User: The target is a ketosteroid isomerase-related protein from Actinomycetes: MRTPEETVRAVAAGVCRLMRGGLTDAEETAQLDALAACYAEETDVCHPFDPVGGTPLRSRAALREHFGAGGRPAGVERYDVVDDRVHLTPDPEVVVFEFRYAGVIDGRAFTLPCIFVVRVRDGEIVESRDYVDHLAGARAFGRLPALAAALTAAQPT

The starting binder is an antibody Fv: VH: QVQLQESGPGLVKPSETLSLTCTVSGGSVSISKVYWGWIRQPPGKGLEWIGSIDYNGNTKYNPSLKSRVTISVDTSKNQFSLKMNSMTAADTAVYYCARDSRLPPKDPYSPSTYAFDYWGQGTLVTVSS VL: QSALTQPPSVSGAPGQRVAISCTGSSAILFLMNPYHWYQQLPRTAPKLLIYGDSNRPSGVPDRFSGSQSGTSASLVITGLQPEDEADYFCQSEDGFRPRPVFGTGTKVTVL

Computed backbone of the complex, before any changes:
């Protein structure tokens, strides 16, 4: 049985394995299944800082689809978890996972600060609020123009 | 400049194996930062990616076709090839080879990306008894 | 298995503006794969028109432009010309590299 700390660290490590690339089809499927297995069959995951209003993910199947839909930039050279800390709370089910993704894409270094506030029950995530620096992500992944267009498309200009 | 040309039979009987070859000229099949791909287009329909291979022989296949597709590279002939088993009438299409190249962005805010920047002229393959 | 949905056809008079949409699955915006566009003239191979959402290869006129906002990408043709009458396909990726997925295609008719 994974601890809450082991569970949240497995999520971030699994994302990094997918982003580094070089997986066979079978290895990619296994990694996606392992990521999904970190979450309870019924769960509640959202990204509160999503600038374009993401939809909460309410099931393990939705999480698997979410992780599988992610894009990998062609030029990823390094993609790691750094400066990671798990803060315990008075509620033994709830942890705060503070970390950064960091690496190199197309020869340019990046960092992507994250804080996940996570409830883990029986080694499975039943609730998570994933606070991500979406601007840093958009810069690192070359999505700044798309972000600007999405924000302006919400209002007539 | 790079040119690609498909070659192989235009007629294949049902249940037989399709074998196509793409000859690369004006450049090397051994170049890094590219994938060599096969894409097909049934008459009057859209494009379907079949699979790709890099210069090291690492392959990726369309999951819907993977069980009957093999792509290989022959660096000595500057060629890459497609074999597709168990052909049916539904496999009648124009078959293209294409180079999927890692292209730099034109602006400083975007990373490189892969896109099919060179295509062969295509070869019609008809599956008929 | 995610298909990219395009309108089957669009039309415009010479000199007009037409836009072609390409719609895929949702994801966090910065994790979205980029979109590419191909022009296919009658009885010819596709030709790369736009890559990485908005980049034009050398030789593609600046009246062609592309953009992405969320799960939707757009190709815009301004100053429509008779030679622009063709099929247009978007392309993105499904999962992790390389898994190209093409759109359903749009026929542009010049009136």
């Amino acid at each position: 049985m994974r601890t809450p700390e082991e569970t949240v660290r497995a999520v971030a490590a699994g994302v990094c394995r997918l982003m580094r690339g070089g997986l066979t089809d079978a290895e990619e499927t296994a990694q996606l299944d392992a990521l999904a297995a970190c979450y309870a069959e019924e769960t509640d995951v959202c990204h509160p800082f999503d600038p374009v209003g993401g939809t909460p993910l309410r099931s393990r199947a939705a999480l698997r689809e979410h992780f599988g839909a992610g894009g990998r930039p062609a030029g990823v050279e390094r993609y790691d978890v750094v400066d990671d800390r798990v803060h315990l709370t008075p509620d033994p089910e709830v942890v705060v996972f503070e970390f950064r993704y960091a690496g190199v894409i197309d020869g340019r270094a990046f960092t992507l600060p994250c804080i996940f506030v996570v409830r883990v029950r029986d080694g499975e995530i039943v609730e998570s609020r994933d606070y991500v620096d979406h601007l840093a992500g958009a810069r690192a992944f070359g999505r700044l123009p798309a972000l600007a267009a999405a924000l302006t498309a919400a209002q007539p200009t | 400049q790079v040119q690609l040309q498909e070659s192989g039979p235009g007629l294949v009987k049902p249940s037989e194996t399709l074998s196509l070859t793409c000859t690369v000229s004006g450049g090397s099949v051994s170049i890094s930062k590219v994938y060599w791909g096969w894409i097909r287009q049934p008459p009057g329909k859209g494009l379907e990616w079949i699979g790709s291979i890099d210069y090291n022989g690492n392959t990726k296949y369309n999951p819907s076709l993977k069980s009957r597709v093999t792509i290989s590279v022959d660096t000595s002939k500057n060629q890459f090839s497609l074999k597709m088993n168990s052909m049916t009438a539904a496999d009648t299409a124009v078959y293209y080879c294409a180079r999927d190249s890692r292209l730099p962005p034109k602006d400083p805010y975007s990373p490189s990306t892969y896109a099919f920047d060179y295509w062969g002229q295509g070869t019609l393959v008809t599956v008929s008894s | 298995q995610s298909a990219l949905t395009q309108p089957p056809s669009v039309s415009g008079a010479p000199g007009q503006r037409v836009a072609i949409s390409c719609t895929g699955s949702s994801a966090i915006l910065f994790l979205m794969n980029p979109y590419h566009w191909y022009q296919q003239l009658p009885r010819t191979a596709p030709k790369l028109l736009i890559y990485g959402d908005s980049n034009r290869p050398s030789g593609v006129p600046d009246r062609f432009s592309g953009s992405q906002s969320g799960t939707s990408a757009s190709l815009v043709i301004t100053g429509l010309q008779p030679e622009d009458e063709a099929d247009y396909f978007c392309q993105s990726e499904d999962g992790f590299r390389p898994r190209p997925v093409f759109g359903t295609g749009t026929k542009v008719t010049v009136l």

Where do they meet?

Reply: Binder residues are marked HC (heavy chain) or LC (light chain), target residues are unmarked, and numbering is sequential along each chain. All structures and binding changes here are computed, not measured.

LC Phe30 sits in a pocket including Leu112, Val132, His134 and Phe141, while LC Phe96 lies against Leu18 and Met19. The heavy chain's third binding loop meets Asp106 and Phe141, and basic binder residues pair with Asp25 and Glu28.

User: What is predicted for LC Leu29→Ile + LC Leu31→Met?

Reply: Improvement. LC Ile29 still touches Ala146 and Leu147. LC Met31 gives up a backbone hydrogen bond to Gly71 but reaches Met19 as well as Phe141, perhaps because its flexible chain suits that greasy patch. Either edit could be responsible, and both enter the running best.

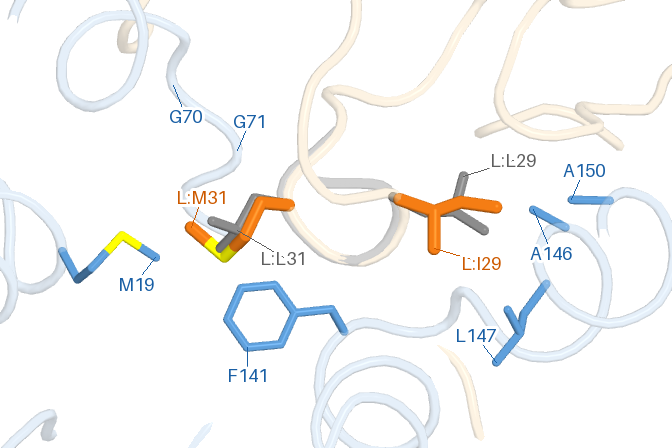
LC Leu29→Ile + LC Leu31→Met near Met19, Phe141 and Leu147, with old side chains gray, new ones orange and target residues blue. Dashes in these pictures mark polar contacts in a single prediction; the text follows the consensus of the predictions, so the two can differ.

User: Evaluate HC Pro108→Leu + HC Tyr109→Ser + HC Ser112→Gln + LC Gly95→Arg: better, worse or equivalent?

Reply: A far worse predicted binder. The running best hydrogen-bonds to Arg108 through HC Pro108 and to Asp106 through HC Ser112. The mutant cannot be placed reliably, so its contacts offer no explanation.

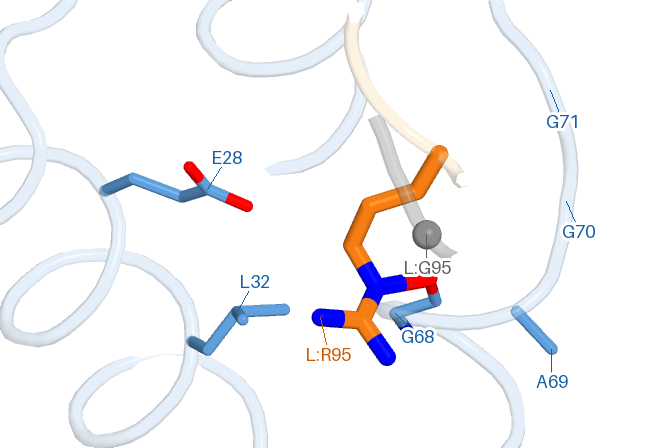
LC Gly95→Arg beside Glu28 and the Gly68–Gly71 stretch.

User: Does HC Tyr109→Leu + HC Thr113→Lys hold the target more tightly?

Reply: Seemingly not; its predicted grip loosens greatly. Before and after, these positions only graze the target, around Arg108 and Ala74, so the contacts leave the drop unexplained.

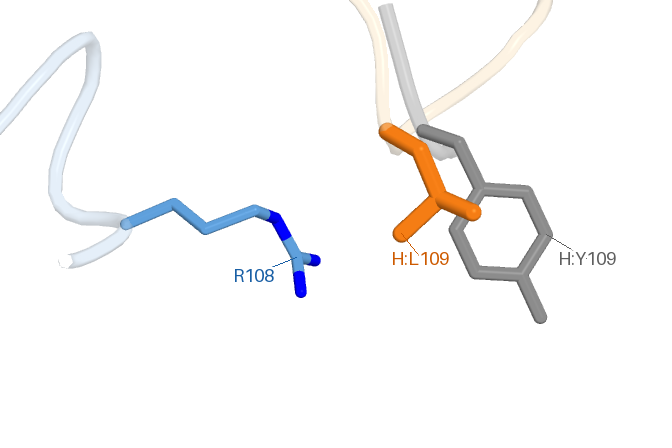
HC Tyr109→Leu near Arg108.

User: Label HC Ser112→Leu + LC Ile28→Phe + LC Pro34→Leu + LC Phe96→Tyr as gain, loss or neutral.

Reply: A large predicted loss. HC Leu112 lacks serine's hydroxyl and loses the hydrogen bonds to Asp106, a plausible cost. LC positions 28 and 34 keep their partners, while LC Tyr96 adds hydrogen bonds to Glu28 and the Phe67 backbone.

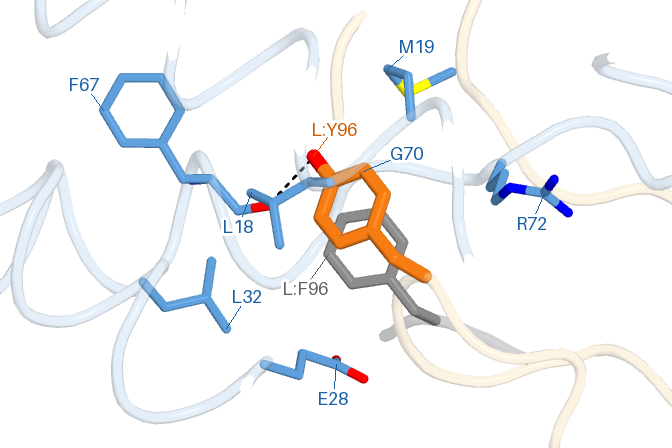
LC Phe96→Tyr among Leu18, Met19, Glu28 and Phe67.

User: How does LC Ile28→Pro affect binding strength?

Reply: Predicted strength decreases. Isoleucine touches His47, His66 and His134, whereas proline keeps only His66, probably lacking the reach. HC Lys60 also loses its salt bridges to Asp25 and Glu28.

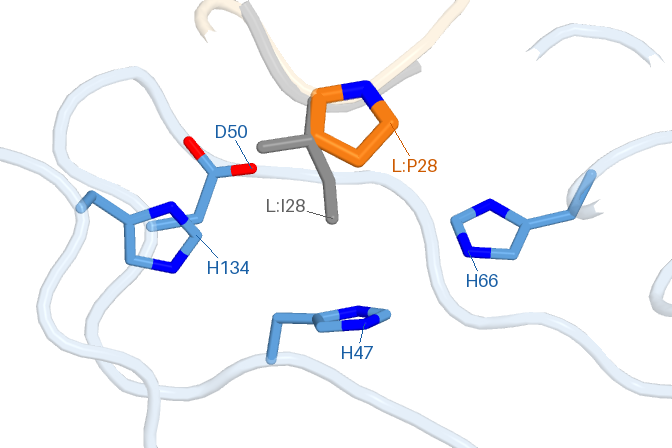
LC Ile28→Pro beside His47, His66 and His134.

User: Sum up HC Arg102→Thr + LC Ile28→Gln + LC Asn33→Lys + LC Arg99→Tyr.

Reply: A steep predicted decline. Removing the arginines breaks salt bridges from HC 102 to Asp106 and from LC 99 to Asp25 and Glu28. LC Gln28 leaves the histidines, and LC Lys33 bonds to Ala69 but no longer Gly71. The blame may be shared.

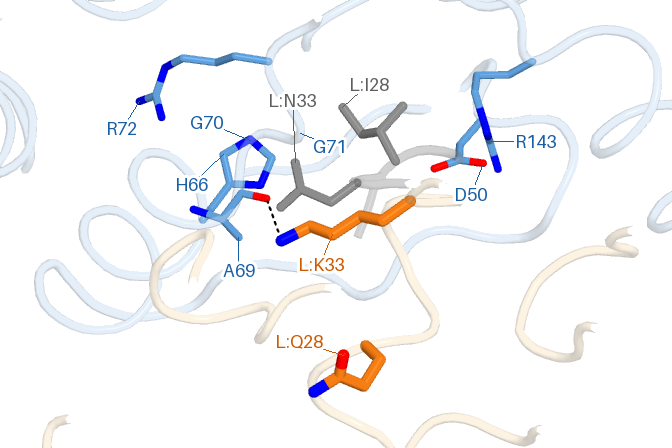
LC Ile28→Gln + LC Asn33→Lys near His66, Ala69 and Gly71.

User: Is HC Tyr109→Leu + LC Phe30→Val better, worse or equivalent?

Reply: Far worse, as modelled. LC Val30 abandons the phenylalanine's pocket, and the loop makes backbone hydrogen bonds to Arg143 instead. Valine may be too small to anchor it, though HC Leu109, still only grazing the target, appeared in another poor mutant.

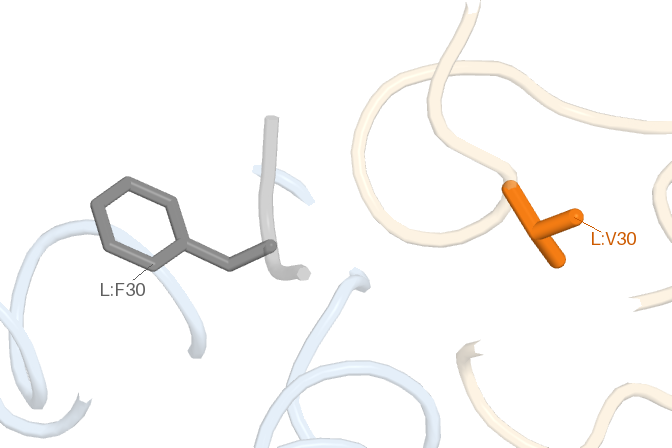
LC Phe30→Val, with the old binder laid onto the new pose and no target residue close enough to draw.

User: Does LC Met31→Phe grip more tightly?

Reply: Seemingly not; the modelled grip weakens. The ring keeps Phe141 and gains Gly70 and a backbone bond to Gly71, but loses Met19. LC Ile28 and LC Phe30 also shed contacts, suggesting that rigid bulk unsettles the loop.

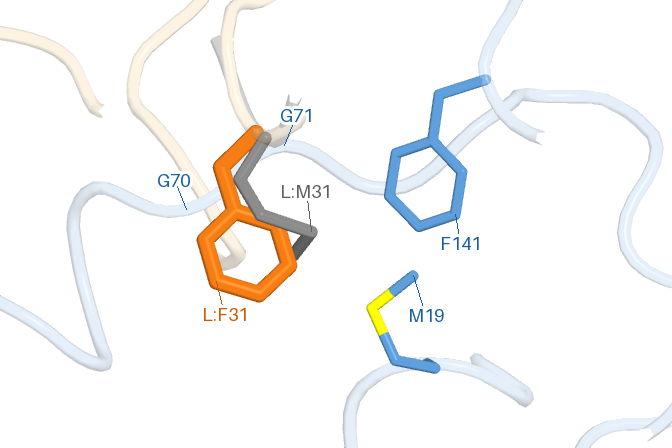
LC Met31→Phe near Met19, Gly71 and Phe141.

User: Gain, loss or neutral for LC Phe30→Trp + LC Met31→Leu + LC Asn33→Trp + LC Pro100→Thr?

Reply: A large computed loss. LC Trp30 keeps the pocket and hydrogen-bonds to His134. However, LC Leu31 loses Met19, and LC Trp33 trades hydrogen bonds to the Ala69 and Gly71 backbone for packing. LC 100 stays clear of the target. Crowding is possible, but no culprit is isolated.

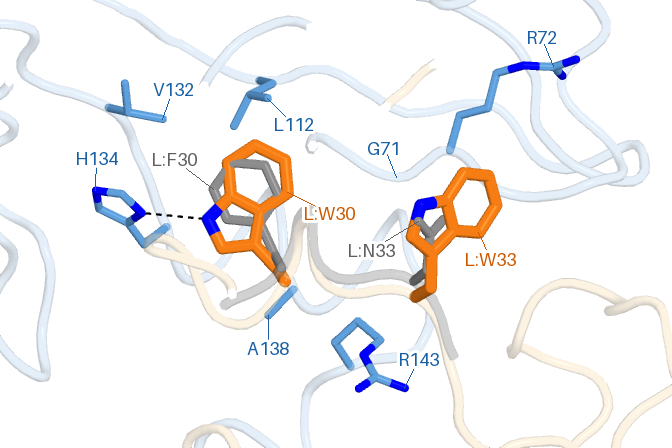
LC Phe30→Trp + LC Asn33→Trp near Leu112, His134, Gly71 and Arg72.

User: What is the impact of HC Pro108→Ile + LC Arg99→Asp?

Reply: Expected binding strength falls. HC Ile108 loses the backbone bond to Arg108. LC Asp99 forfeits the salt bridges to Asp25 and Glu28, whose negative charge may now repel it.

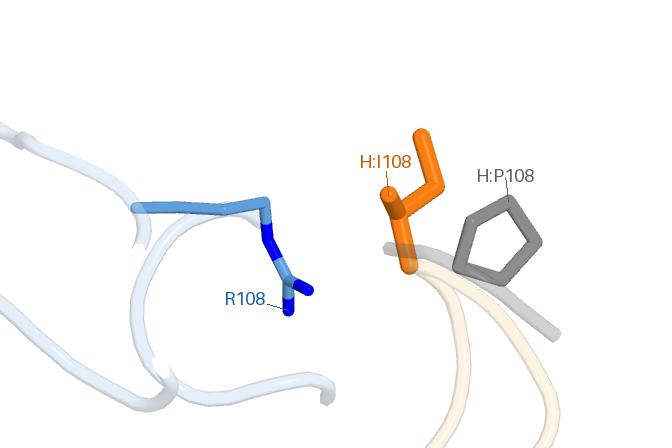
HC Pro108→Ile near Arg108, with the old binder laid onto the new pose.

User: A verdict on the prediction on HC Pro111→Ile?

Reply: Improvement. Both residues touch Pro73, Ile105, Phe141 and Gly142, so the partners alone don't explain it. Isoleucine may fill this nonpolar patch better or free the backbone, and HC Tyr109 now reaches Pro145. The edit joins the running best.

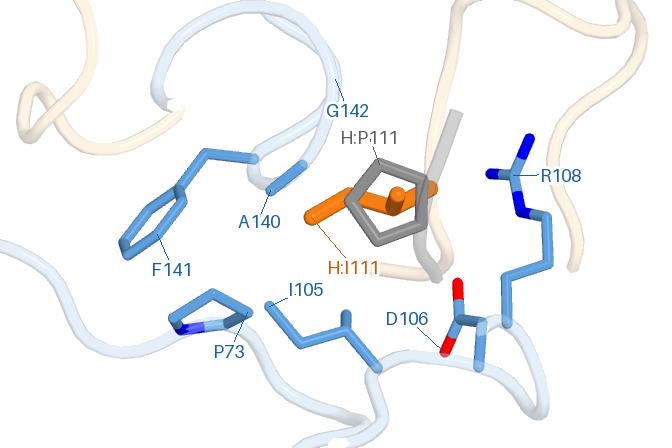
HC Pro111→Ile among Pro73, Ile105, Phe141 and Gly142.

User: Evaluate LC Met32→Leu + LC Asn33→Ser + LC Asp94→Gln + LC Phe96→Tyr.

Reply: A better predicted binder. LC Tyr96 keeps the ring's packing and adds hydrogen bonds to Glu28 through its backbone and to Phe67's backbone, presumably through its hydroxyl. LC Leu32 retains a backbone bond to Arg143, while LC Ser33 and LC Gln94 merely brush the target. Tyrosine also appeared in a losing mutant, so credit is uncertain. All these edits are carried forward.

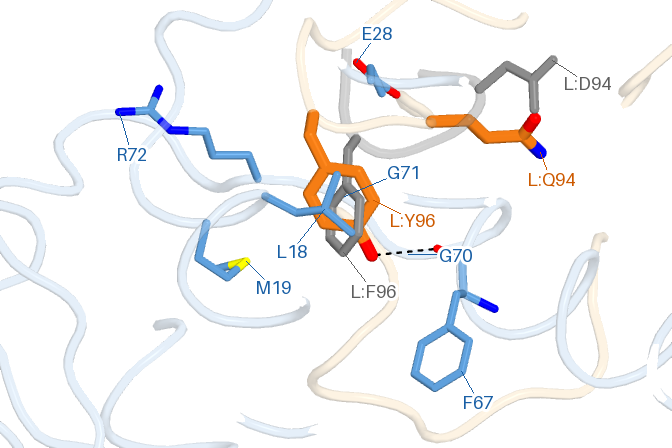
LC Asp94→Gln + LC Phe96→Tyr near Leu18, Glu28, Phe67 and Gly70.

User: Does HC Ile111→Pro hold on more tightly?

Reply: Seemingly not; the predicted hold slackens. Isoleucine now touches Asp106, Phe141 and Gly142, but proline keeps only Gly142, and HC Ser110 loses its backbone bond to Arg108. This supports isoleucine as the better fit.

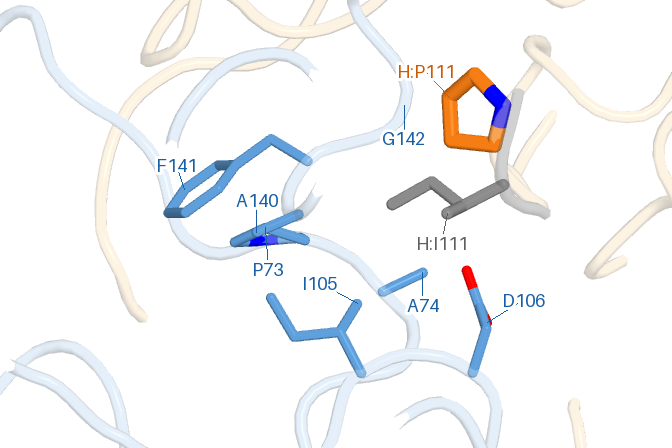
HC Ile111→Pro near Asp106, Phe141 and Gly142.

User: How would you label HC Arg102→Ser + LC Ile28→Leu + LC Ile29→Thr + LC Asp53→Pro?

Reply: A large predicted loss. Salt bridges from HC 102 to Asp106 and from LC 53 to Arg143 vanish. The smaller, polar LC Thr29 loses Arg143 and Leu147, while LC Leu28 swaps His134 for His66. Lost charge pairing and packing probably both contribute.

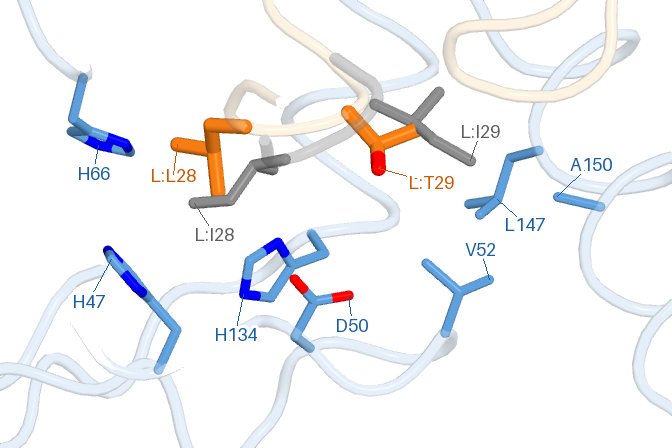
LC Ile28→Leu + LC Ile29→Thr near His47, Val52, His134 and Leu147.

User: What does HC Ile111→His + HC Ser112→Trp + LC Asp53→Leu + LC Tyr96→Trp do to binding strength?

Reply: Computed strength decreases. HC His111 still meets Phe141, and LC Trp96 keeps tyrosine's contacts and adds Leu32. But HC Trp112 loses the bonds to Asp106, and LC Leu53 exchanges the Arg143 salt bridge for packing against Pro145 and Ala146. Those polar losses may outweigh the new packing.

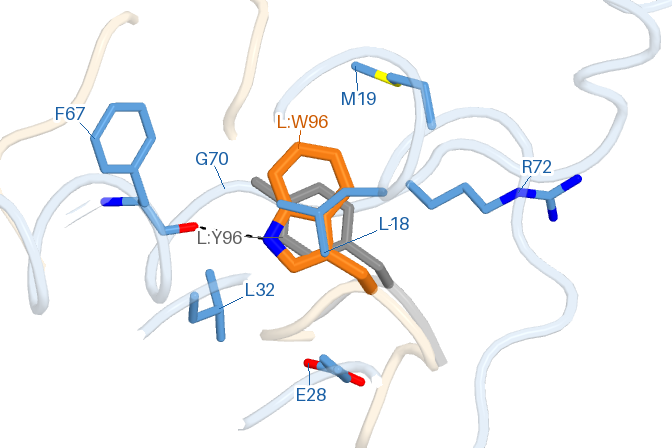
LC Tyr96→Trp among Leu18, Met19, Leu32 and Phe67.

User: Which design comes out best overall?

Reply: The one carrying HC Pro111→Ile + LC Leu29→Ile + LC Leu31→Met + LC Met32→Leu + LC Asn33→Ser + LC Asp94→Gln + LC Phe96→Tyr. It is predicted to bind far better than the start, with a confidently modelled interface.

Its sequence is: VH: QVQLQESGPGLVKPSETLSLTCTVSGGSVSISKVYWGWIRQPPGKGLEWIGSIDYNGNTKYNPSLKSRVTISVDTSKNQFSLKMNSMTAADTAVYYCARDSRLPPKDPYSISTYAFDYWGQGTLVTVSS VL: QSALTQPPSVSGAPGQRVAISCTGSSAIIFMLSPYHWYQQLPRTAPKLLIYGDSNRPSGVPDRFSGSQSGTSASLVITGLQPEDEADYFCQSEQGYRPRPVFGTGTKVTVL

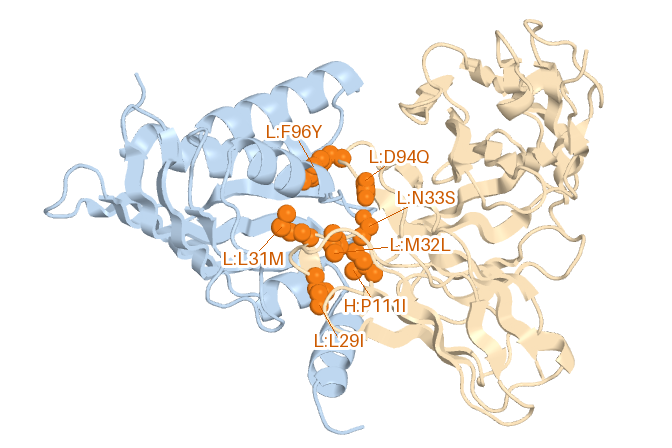
The final complex, with the target pale blue, the binder pale orange and changed side chains as orange spheres.

User: What does this target want from a binder?

Reply: The predictions favor a hydrophobic core: LC Phe30 in the pocket by Leu112 and Phe141, LC Ile28 against the histidines, LC Ile29 by Leu147, flexible LC Met31, and an aromatic LC 96 over Leu18 and Met19. The best-isolated preference is isoleucine over proline at HC 111.

Around that core, they favor HC Arg102 and small, polar HC Ser112 at Asp106, acidic LC Asp53 at Arg143, and basic LC Arg99 by Glu28. Replacing any of these always accompanied a predicted loss, though never as a lone edit. The predictions also argue against proline at LC 28, phenylalanine at LC 31 and, less directly, a small residue at LC 30 or leucine at HC 109.